# Side-chain replacements in a minibinder against molybdopterin biosynthesis protein CB

The target is molybdopterin biosynthesis protein CB from Corynebacterium.

Target sequence: MRAAVIVVSDRVHSGEREDKSGPRARKLLADAGIEAGREVVVPEGREAVAREIDRALADGVRLIVTTGGTGVGTRNLTPEVTAERLDCRLTGLETQVLVEGLKSSRQAGLSRGLIGLTSRDERAALIVNAPSAPGGVSDSLGVVLPLLGSIFERFQ

Starting binder sequence: SDYPGMDIQDLMYALERALKRDPGSPEARRLARAFLAEAALMSEPLIRYETYPETRDLARRIVGESR

A model of the two together, with the target as the first chain:
Amino acid sequence: MRAAVIVVSDRVHSGEREDKSGPRARKLLADAGIEAGREVVVPEGREAVAREIDRALADGVRLIVTTGGTGVGTRNLTPEVTAERLDCRLTGLETQVLVEGLKSSRQAGLSRGLIGLTSRDERAALIVNAPSAPGGVSDSLGVVLPLLGSIFERFQ
Amino acid sequence: SDYPGMDIQDLMYALERALKRDPGSPEARRLARAFLAEAALMSEPLIRYETYPETRDLARRIVGESR
């Protein structure tokens, strides 16, 4: 299975902050035996997020992990871009991620990240919107990665 | 503190940048101390959620070396 990591952050994109969430996500993917062959950093908003999600889908990527752009700020539009590409949401997994995050911080409740499938056939890709916080990346992937086999076995 | 207006994440990223430029610099040491002082006011679950454990380990090592 091939994965892509899309880091959504104005501050990382501008160079104000180093990209720490991308390497974190790639390490967690690698620990689960998944190589992220594509990692990009984009600004917040719609256009660049949409472009990179669409590029990953066109490249046949089956797992897309985004980090950032999931809060309540006016430029935080990653969930909206993602929703436009989903055939169905896995709201139970979204809830599991929230439950894990709330053990650490009530701020986890402000995340609007989605988890869902672009289709329900052999071309399906899973999109996971993680928040930018390190624990949020860990919680999102910690919930999702053990279940990838169960998720995709329906499309064999 | 030496870094008014900076939260724990601001300190984390500033420290990482300073370490990349010069690991032994006086500024890296000041940032490491400021980061650890802020972390000491937080619960372990909150620190784990907001910061990278690698950064905390580096900060502890830097402050210990100054001693």

Every structure and outcome here comes from computation, not from measurement.

1. Against the target, the p.Met12Glu mutant is predicted to perform worse than the starting binder. Met12, in the binder's first helix, has no lasting contact with the target, and with glutamate there the model finds no reliable arrangement of the complex. The contacts therefore do not explain the decline. The starting binder remains the working design, on which the next mutant is built.

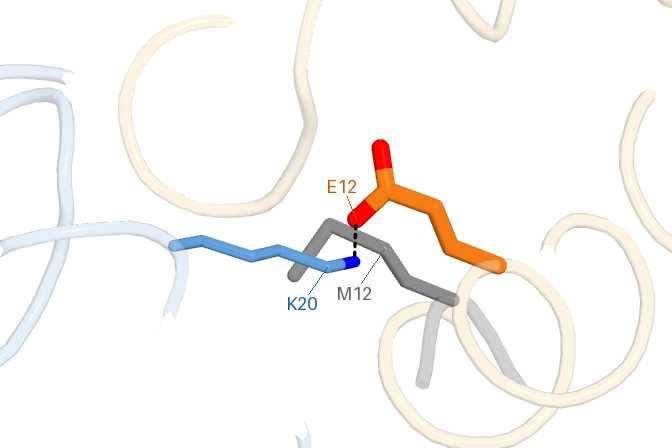
Binder replacement p.Met12Glu is shown with target Lys20, with the old side chain in gray, the new one in orange and the target in blue. The close-ups each come from a single predicted structure, whose polar contacts are dashed; the description keeps to bonds found in a majority of the models.

2. For p.Asp10Trp together with p.Glu16Tyr, the model expects binding to fall. Both acids lie in the first helix, where Asp10 forms salt bridges with target Arg11 and Arg17, and Glu16 forms one with target Lys20. The mutant cannot be placed with confidence. Neutral aromatic rings cannot keep these charge pairs, a cost that probably outweighs any relief of the repulsion between binder Glu16 and nearby target Glu18. Neither replacement can be blamed alone, and neither is kept.

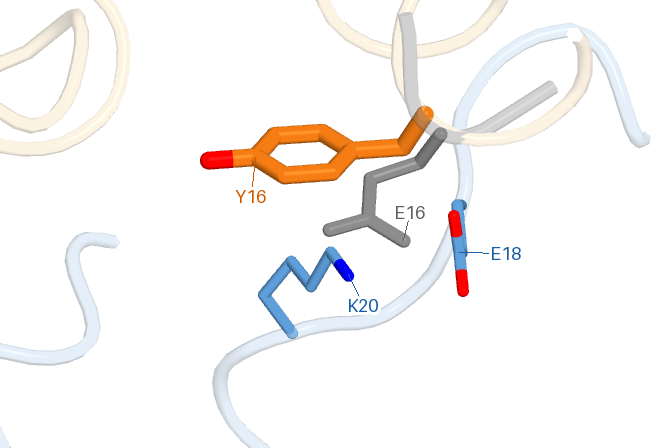
Binder replacement p.Glu16Tyr is shown with target Glu18 and Lys20.

3. What p.Leu46Ala does to predicted binding, relative to the working design, is improve it. Leu46, in the third helix, rests against target Ser105, whereas Ala46 makes a backbone-to-backbone hydrogen bond with target Ser104. Nearby, binder Tyr49 gains contact with target Gly101, and binder Glu50 gains a hydrogen bond to target Ser105. Farther away, binder Arg17 now meets target Glu16, while binder Asp10 loses its salt bridge to target Arg17 and binder Tyr52 loses contact with target Arg24. The smaller side chain plausibly lets the helix settle closer, making room for backbone hydrogen bonding. This mutant becomes the working design.

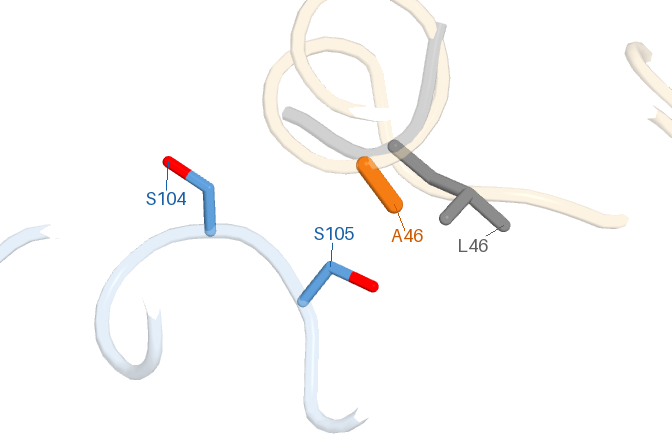
Binder replacement p.Leu46Ala is shown with target Ser104 and Ser105.

4. Compared with the working design, p.Tyr49Ile is predicted to reduce affinity greatly. Tyr49, in the third helix, lies against target Gly101, Ser104, Ser105, Ala108, Ala133, Gly135 and Gly136, and its backbone hydrogen-bonds to that of Gly135. Such small residues leave the target's main chain accessible to a broad, flat ring. The mutant gives no dependable complex, but the shorter, branched isoleucine probably cannot cover the same surface. Tyr49 stays.

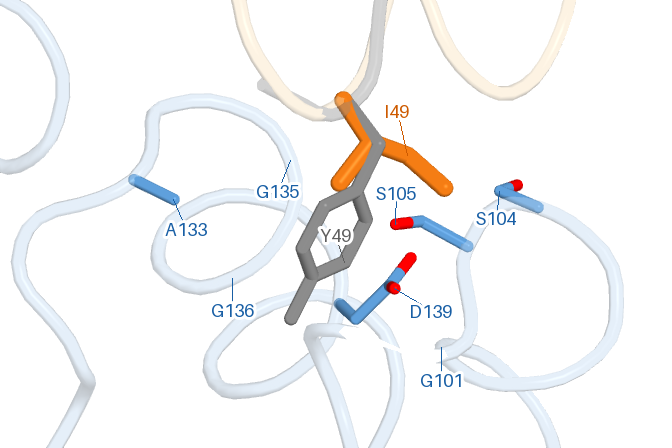
Binder replacement p.Tyr49Ile is laid onto the earlier design's pose, with target Gly101, Ser104, Ser105, Ala133, Gly135, Gly136 and Asp139.

5. The replacement p.Glu16Lys may, by the model's estimate, render the binder far less potent than the working design. Binder Glu16 pairs with target Lys20 but also sits near target Glu18, so reversing its charge could exchange one attraction for another. No trustworthy placement emerges. The result suggests that the positive charges dominate here, and that a lysine both forfeits the salt bridge and is repelled by target Lys20. The binder keeps Glu16.

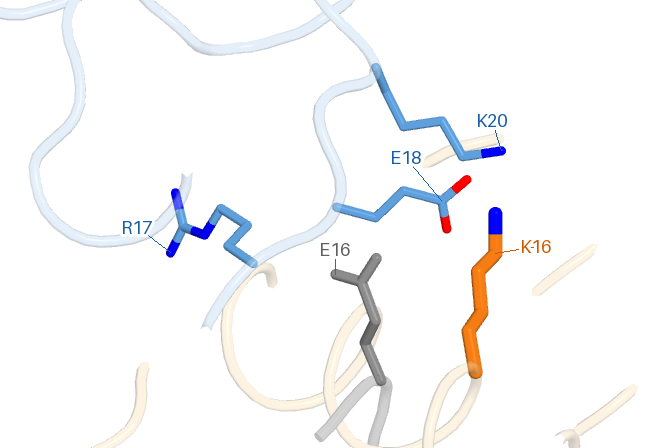
Binder replacement p.Glu16Lys is shown with target Arg17, Glu18 and Lys20.

6. Against the target, the p.Tyr49Gln mutant is predicted to perform far worse than the working design. Glutamine is flexible and could in principle hydrogen-bond to the target serines around the tyrosine, yet the model cannot settle on a bound geometry. As with isoleucine, the likely deficit is the missing ring, for which a polar amide seems no substitute. The replacement is set aside.

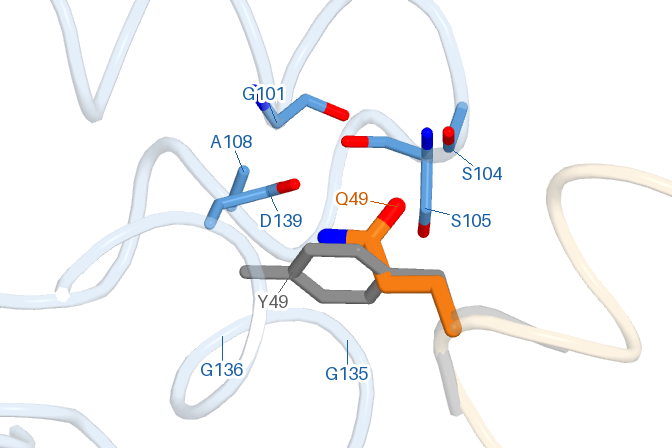
Binder replacement p.Tyr49Gln is laid onto the earlier design's pose, with target Gly101, Ser104, Ser105, Ala108, Gly135, Gly136 and Asp139.

7. For p.Met12Glu, now made in the design carrying Ala46, the model expects binding to rise. Where methionine has no regular partner, Glu12 forms a salt bridge with target Arg17. Binder Glu16 also gains a bridge to that arginine, binder Tyr13 reaches target Arg11, and binder Tyr52 hydrogen-bonds to the backbone of target Ser132. The contact between binder Arg17 and target Glu16 is lost. The same replacement is unfavorable in mutant 1, which differs only in having Leu46, so its value depends on the background. Perhaps Ala46 seats the binder so that the new acid can reach its partner. Glu12 joins the working design.

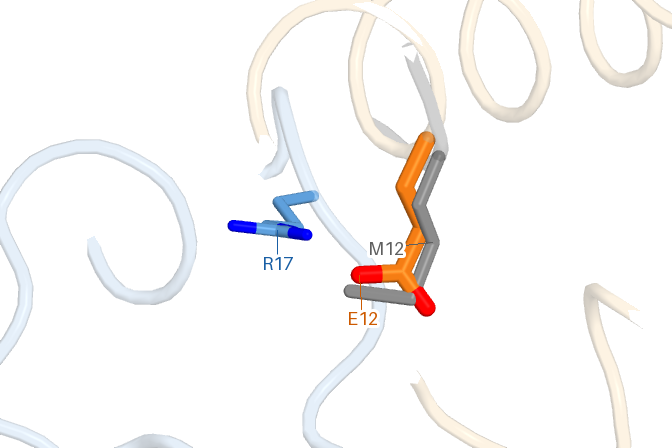
Binder replacement p.Met12Glu is shown with target Arg17.

8. What p.Tyr49Glu does to modelled binding is reduce it sharply from that of the working design. The tyrosine covers small, uncharged target residues, and with glutamate the binder's position becomes uncertain. Besides losing the ring's packing, the mutant would presumably have to strip water from a carboxylate with no positive partner among those residues. Tyr49 is again retained.

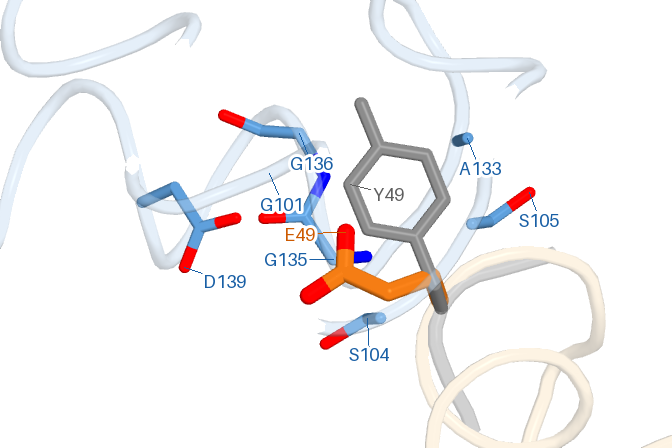
Binder replacement p.Tyr49Glu is laid onto the earlier design's pose, with target Gly101, Ser104, Ser105, Ala133, Gly135, Gly136 and Asp139.

9. Compared with the working design, p.Tyr49Thr combined with p.Thr51Leu is predicted to reduce affinity greatly. Thr51, in the loop after the third helix, only grazes target Pro134, and the mutant yields no reliable structure from which to read new contacts. Exchanging the extensively packed Tyr49 for a small threonine is the likelier cause, given the other mutants at that position, although an effect of Leu51 cannot be excluded. Neither is carried forward.

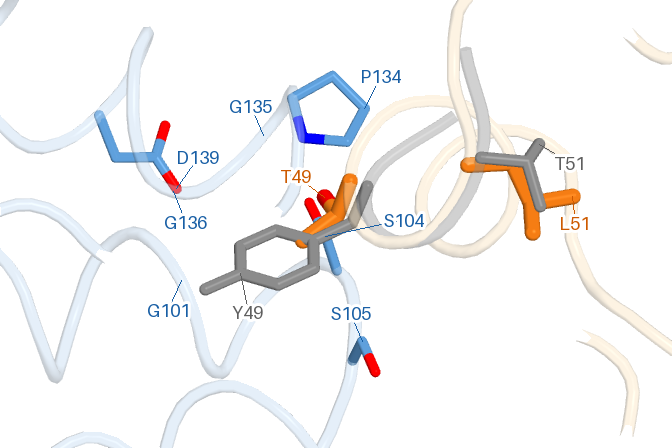
Binder replacements p.Tyr49Thr and p.Thr51Leu are laid onto the earlier design's pose, with target Gly101, Ser104, Ser105, Pro134, Gly135, Gly136 and Asp139.

10. The replacement p.Pro45Gln is expected to render the binder far less potent than the working design. Pro45, in the third helix, sits against target Ser104, the residue whose backbone binds neighboring Ala46. The model cannot position the glutamine mutant securely. Proline is compact and restricts its own backbone, so it may both fit this close approach and hold the helix in shape for it. Pro45 stays.

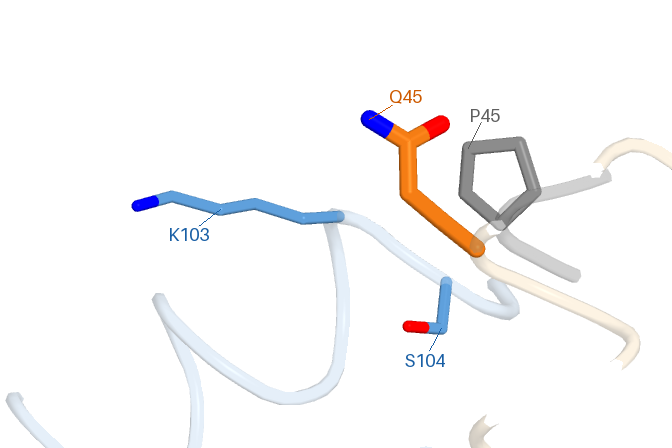
Binder replacement p.Pro45Gln is shown with target Lys103 and Ser104.

11. Against the target, the mutant with p.Glu12Asp and p.Glu54Arg is predicted to perform far worse than the working design. Binder Glu12 pairs with target Arg17, while Glu54, in the fourth helix, lightly brushes target Lys20. The mutant complex is too uncertain to interpret. Aspartate keeps the charge but is one methylene shorter and may fall short of the arginine, and Arg54 would put a positive charge near target Lys20. Either or both could be responsible, and both glutamates are retained.

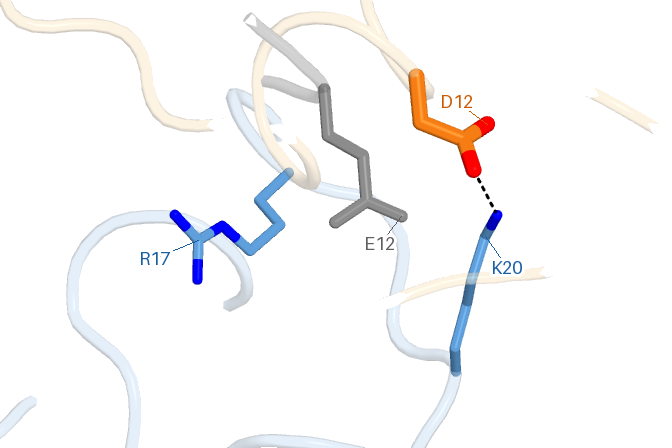
Binder replacement p.Glu12Asp is shown with target Arg17 and Lys20.

12. For p.Tyr13Phe together with p.Leu19Ala, the model expects binding to rise. Both positions belong to the first helix. Tyr13 lies against target Arg11 and Arg17, and Phe13 keeps those contacts while adding target Glu16. The ring thus appears sufficient for packing along the arginines without a hydroxyl. Neither leucine nor alanine at binder position 19 engages the target consistently, so any effect there is presumably indirect. The gain cannot be assigned to one replacement, and both enter the working design.

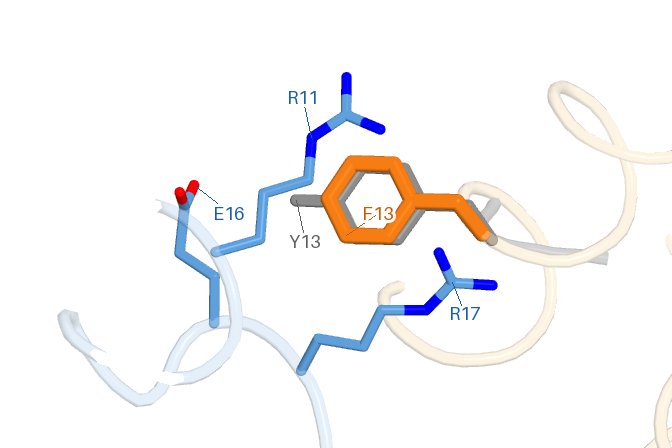
Binder replacement p.Tyr13Phe is shown with target Arg11, Glu16 and Arg17.

13. What p.Arg48Tyr and p.Tyr52Gln jointly do to predicted binding is reduce it steeply from that of the working design. Arg48, in the third helix, by now only skims target Pro134 and Gly135, as does Tyr48. The loop residue Tyr52 lies against target Lys20, Ser21, Ala133 and Pro134 and hydrogen-bonds to the backbone of Ser132, whereas Gln52 retains only the contacts with Lys20 and Pro134. Elsewhere, binder Lys20 loses a hydrogen bond to the backbone of target Gly15, and binder Glu50 and Glu54 lose their packing against target Ser105 and Lys20, respectively. The contacts point to position 52, though no mutant isolates it. Both replacements are dropped.

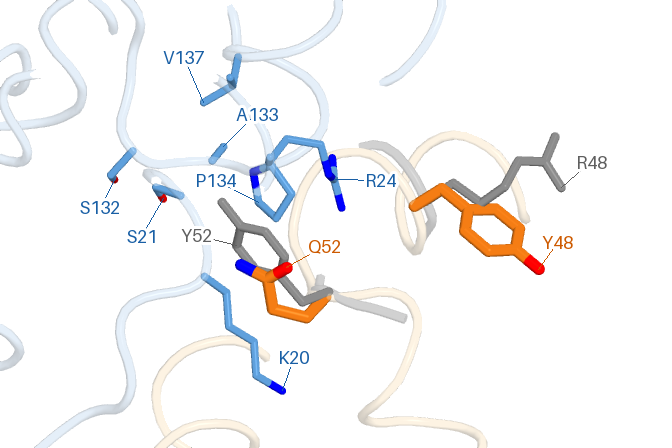
Binder replacements p.Tyr52Gln and p.Arg48Tyr are shown with target Lys20, Ser21, Arg24, Ser132, Ala133, Pro134 and Val137.

14. Compared with the working design, p.Gln9Asn is predicted to leave affinity about the same. Binder Gln9, in the first helix, makes a marginal contact with target Ala133, and the shorter asparagine has no persistent contact. That light touch apparently contributes little. With no clear gain, the working design keeps Gln9.

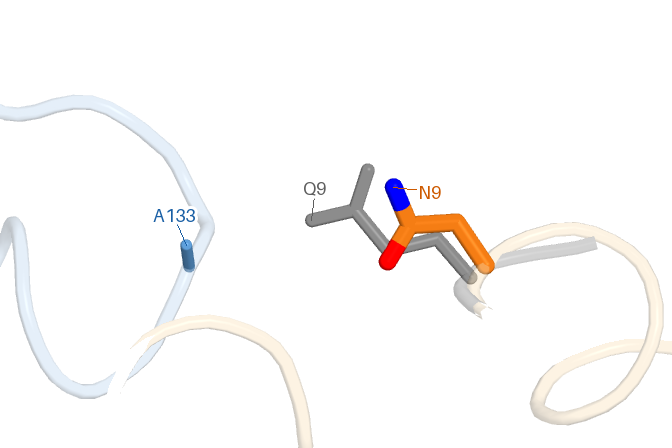
Binder replacement p.Gln9Asn is shown with target Ala133.

15. The replacement p.Gln9His is expected to leave the binder about as potent as the working design. Histidine likewise gives up the faint contact with target Ala133 and finds no stable alternative. Tolerance of both a small amide and an imidazole ring suggests that this position lies at the edge of the interface. The working design is unchanged.

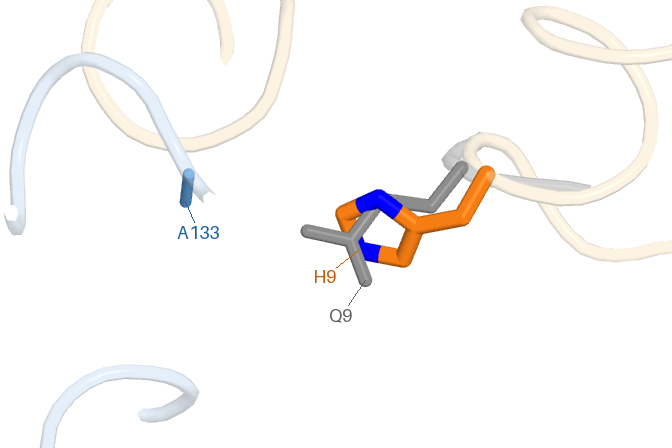
Binder replacement p.Gln9His is shown with target Ala133.

16. Against the target, the p.Glu50Asp mutant is predicted to perform far worse than the working design. Glu50, in the third helix, hydrogen-bonds to target Ser105 and lies against both Ser105 and Gln107. With aspartate, no convincing complex is obtained. Because the charge is conserved, the loss probably reflects shorter reach, or aspartate's weaker tendency to form a helix. Glu50 stays.

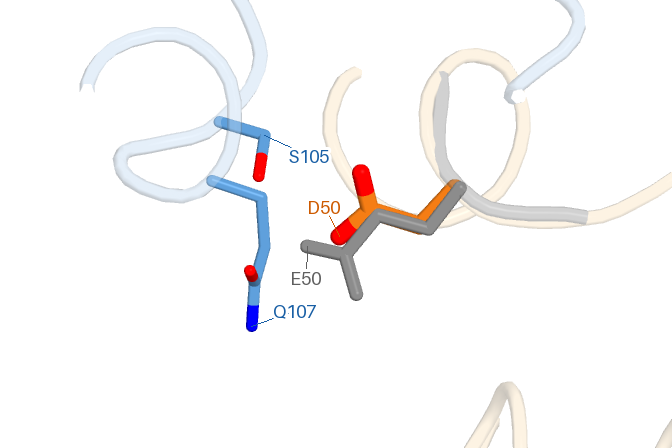
Binder replacement p.Glu50Asp is laid onto the earlier design's pose, with target Ser105 and Gln107.

The best design of the series is mutant 12, which carries p.Met12Glu, p.Tyr13Phe, p.Leu19Ala and p.Leu46Ala. It is predicted to bind far better than the starting binder, and its interface is modelled with confidence.

Final binder sequence: SDYPGMDIQDLEFALERAAKRDPGSPEARRLARAFLAEAALMSEPAIRYETYPETRDLARRIVGESR

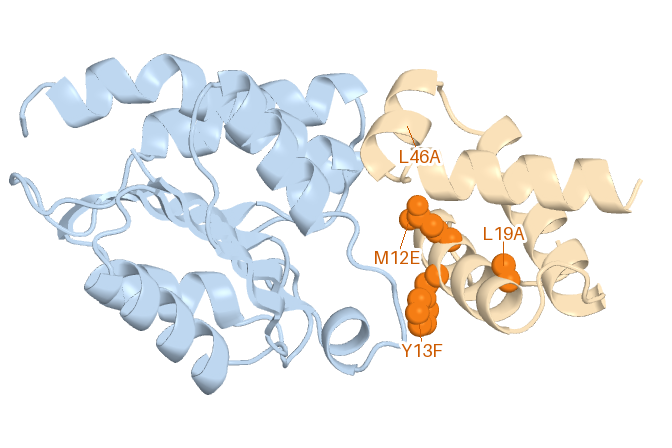
The whole final complex is shown with the target in pale blue, the binder in pale orange and the side chains that differ from the start as orange spheres.

The predictions favor a binder that matches two kinds of target surface. Opposite the basic patch of target Arg11, Arg17 and Lys20, they favor glutamates at binder positions 12 and 16 for salt bridges, with a phenylalanine ring at 13 along the arginines. The benefit of Glu12 appears only in the presence of Ala46. A positive charge at binder position 16 is best avoided, as are the paired changes that put aromatics at 10 and 16, or aspartate at 12 and arginine at 54. Position 9 tolerates both alternatives tried.

Opposite the target's glycines, serines and alanines, the predictions favor a close fit: proline at binder position 45, a small alanine in preference to leucine at 46, tyrosine at 49 and the full length of glutamate at 50. Tyrosine also appears preferable at 52, on the evidence of a double mutant. The most consistent preference is for Tyr49, where every nonaromatic side chain tried, whether hydrophobic, polar or acidic, comes with a large loss of predicted binding.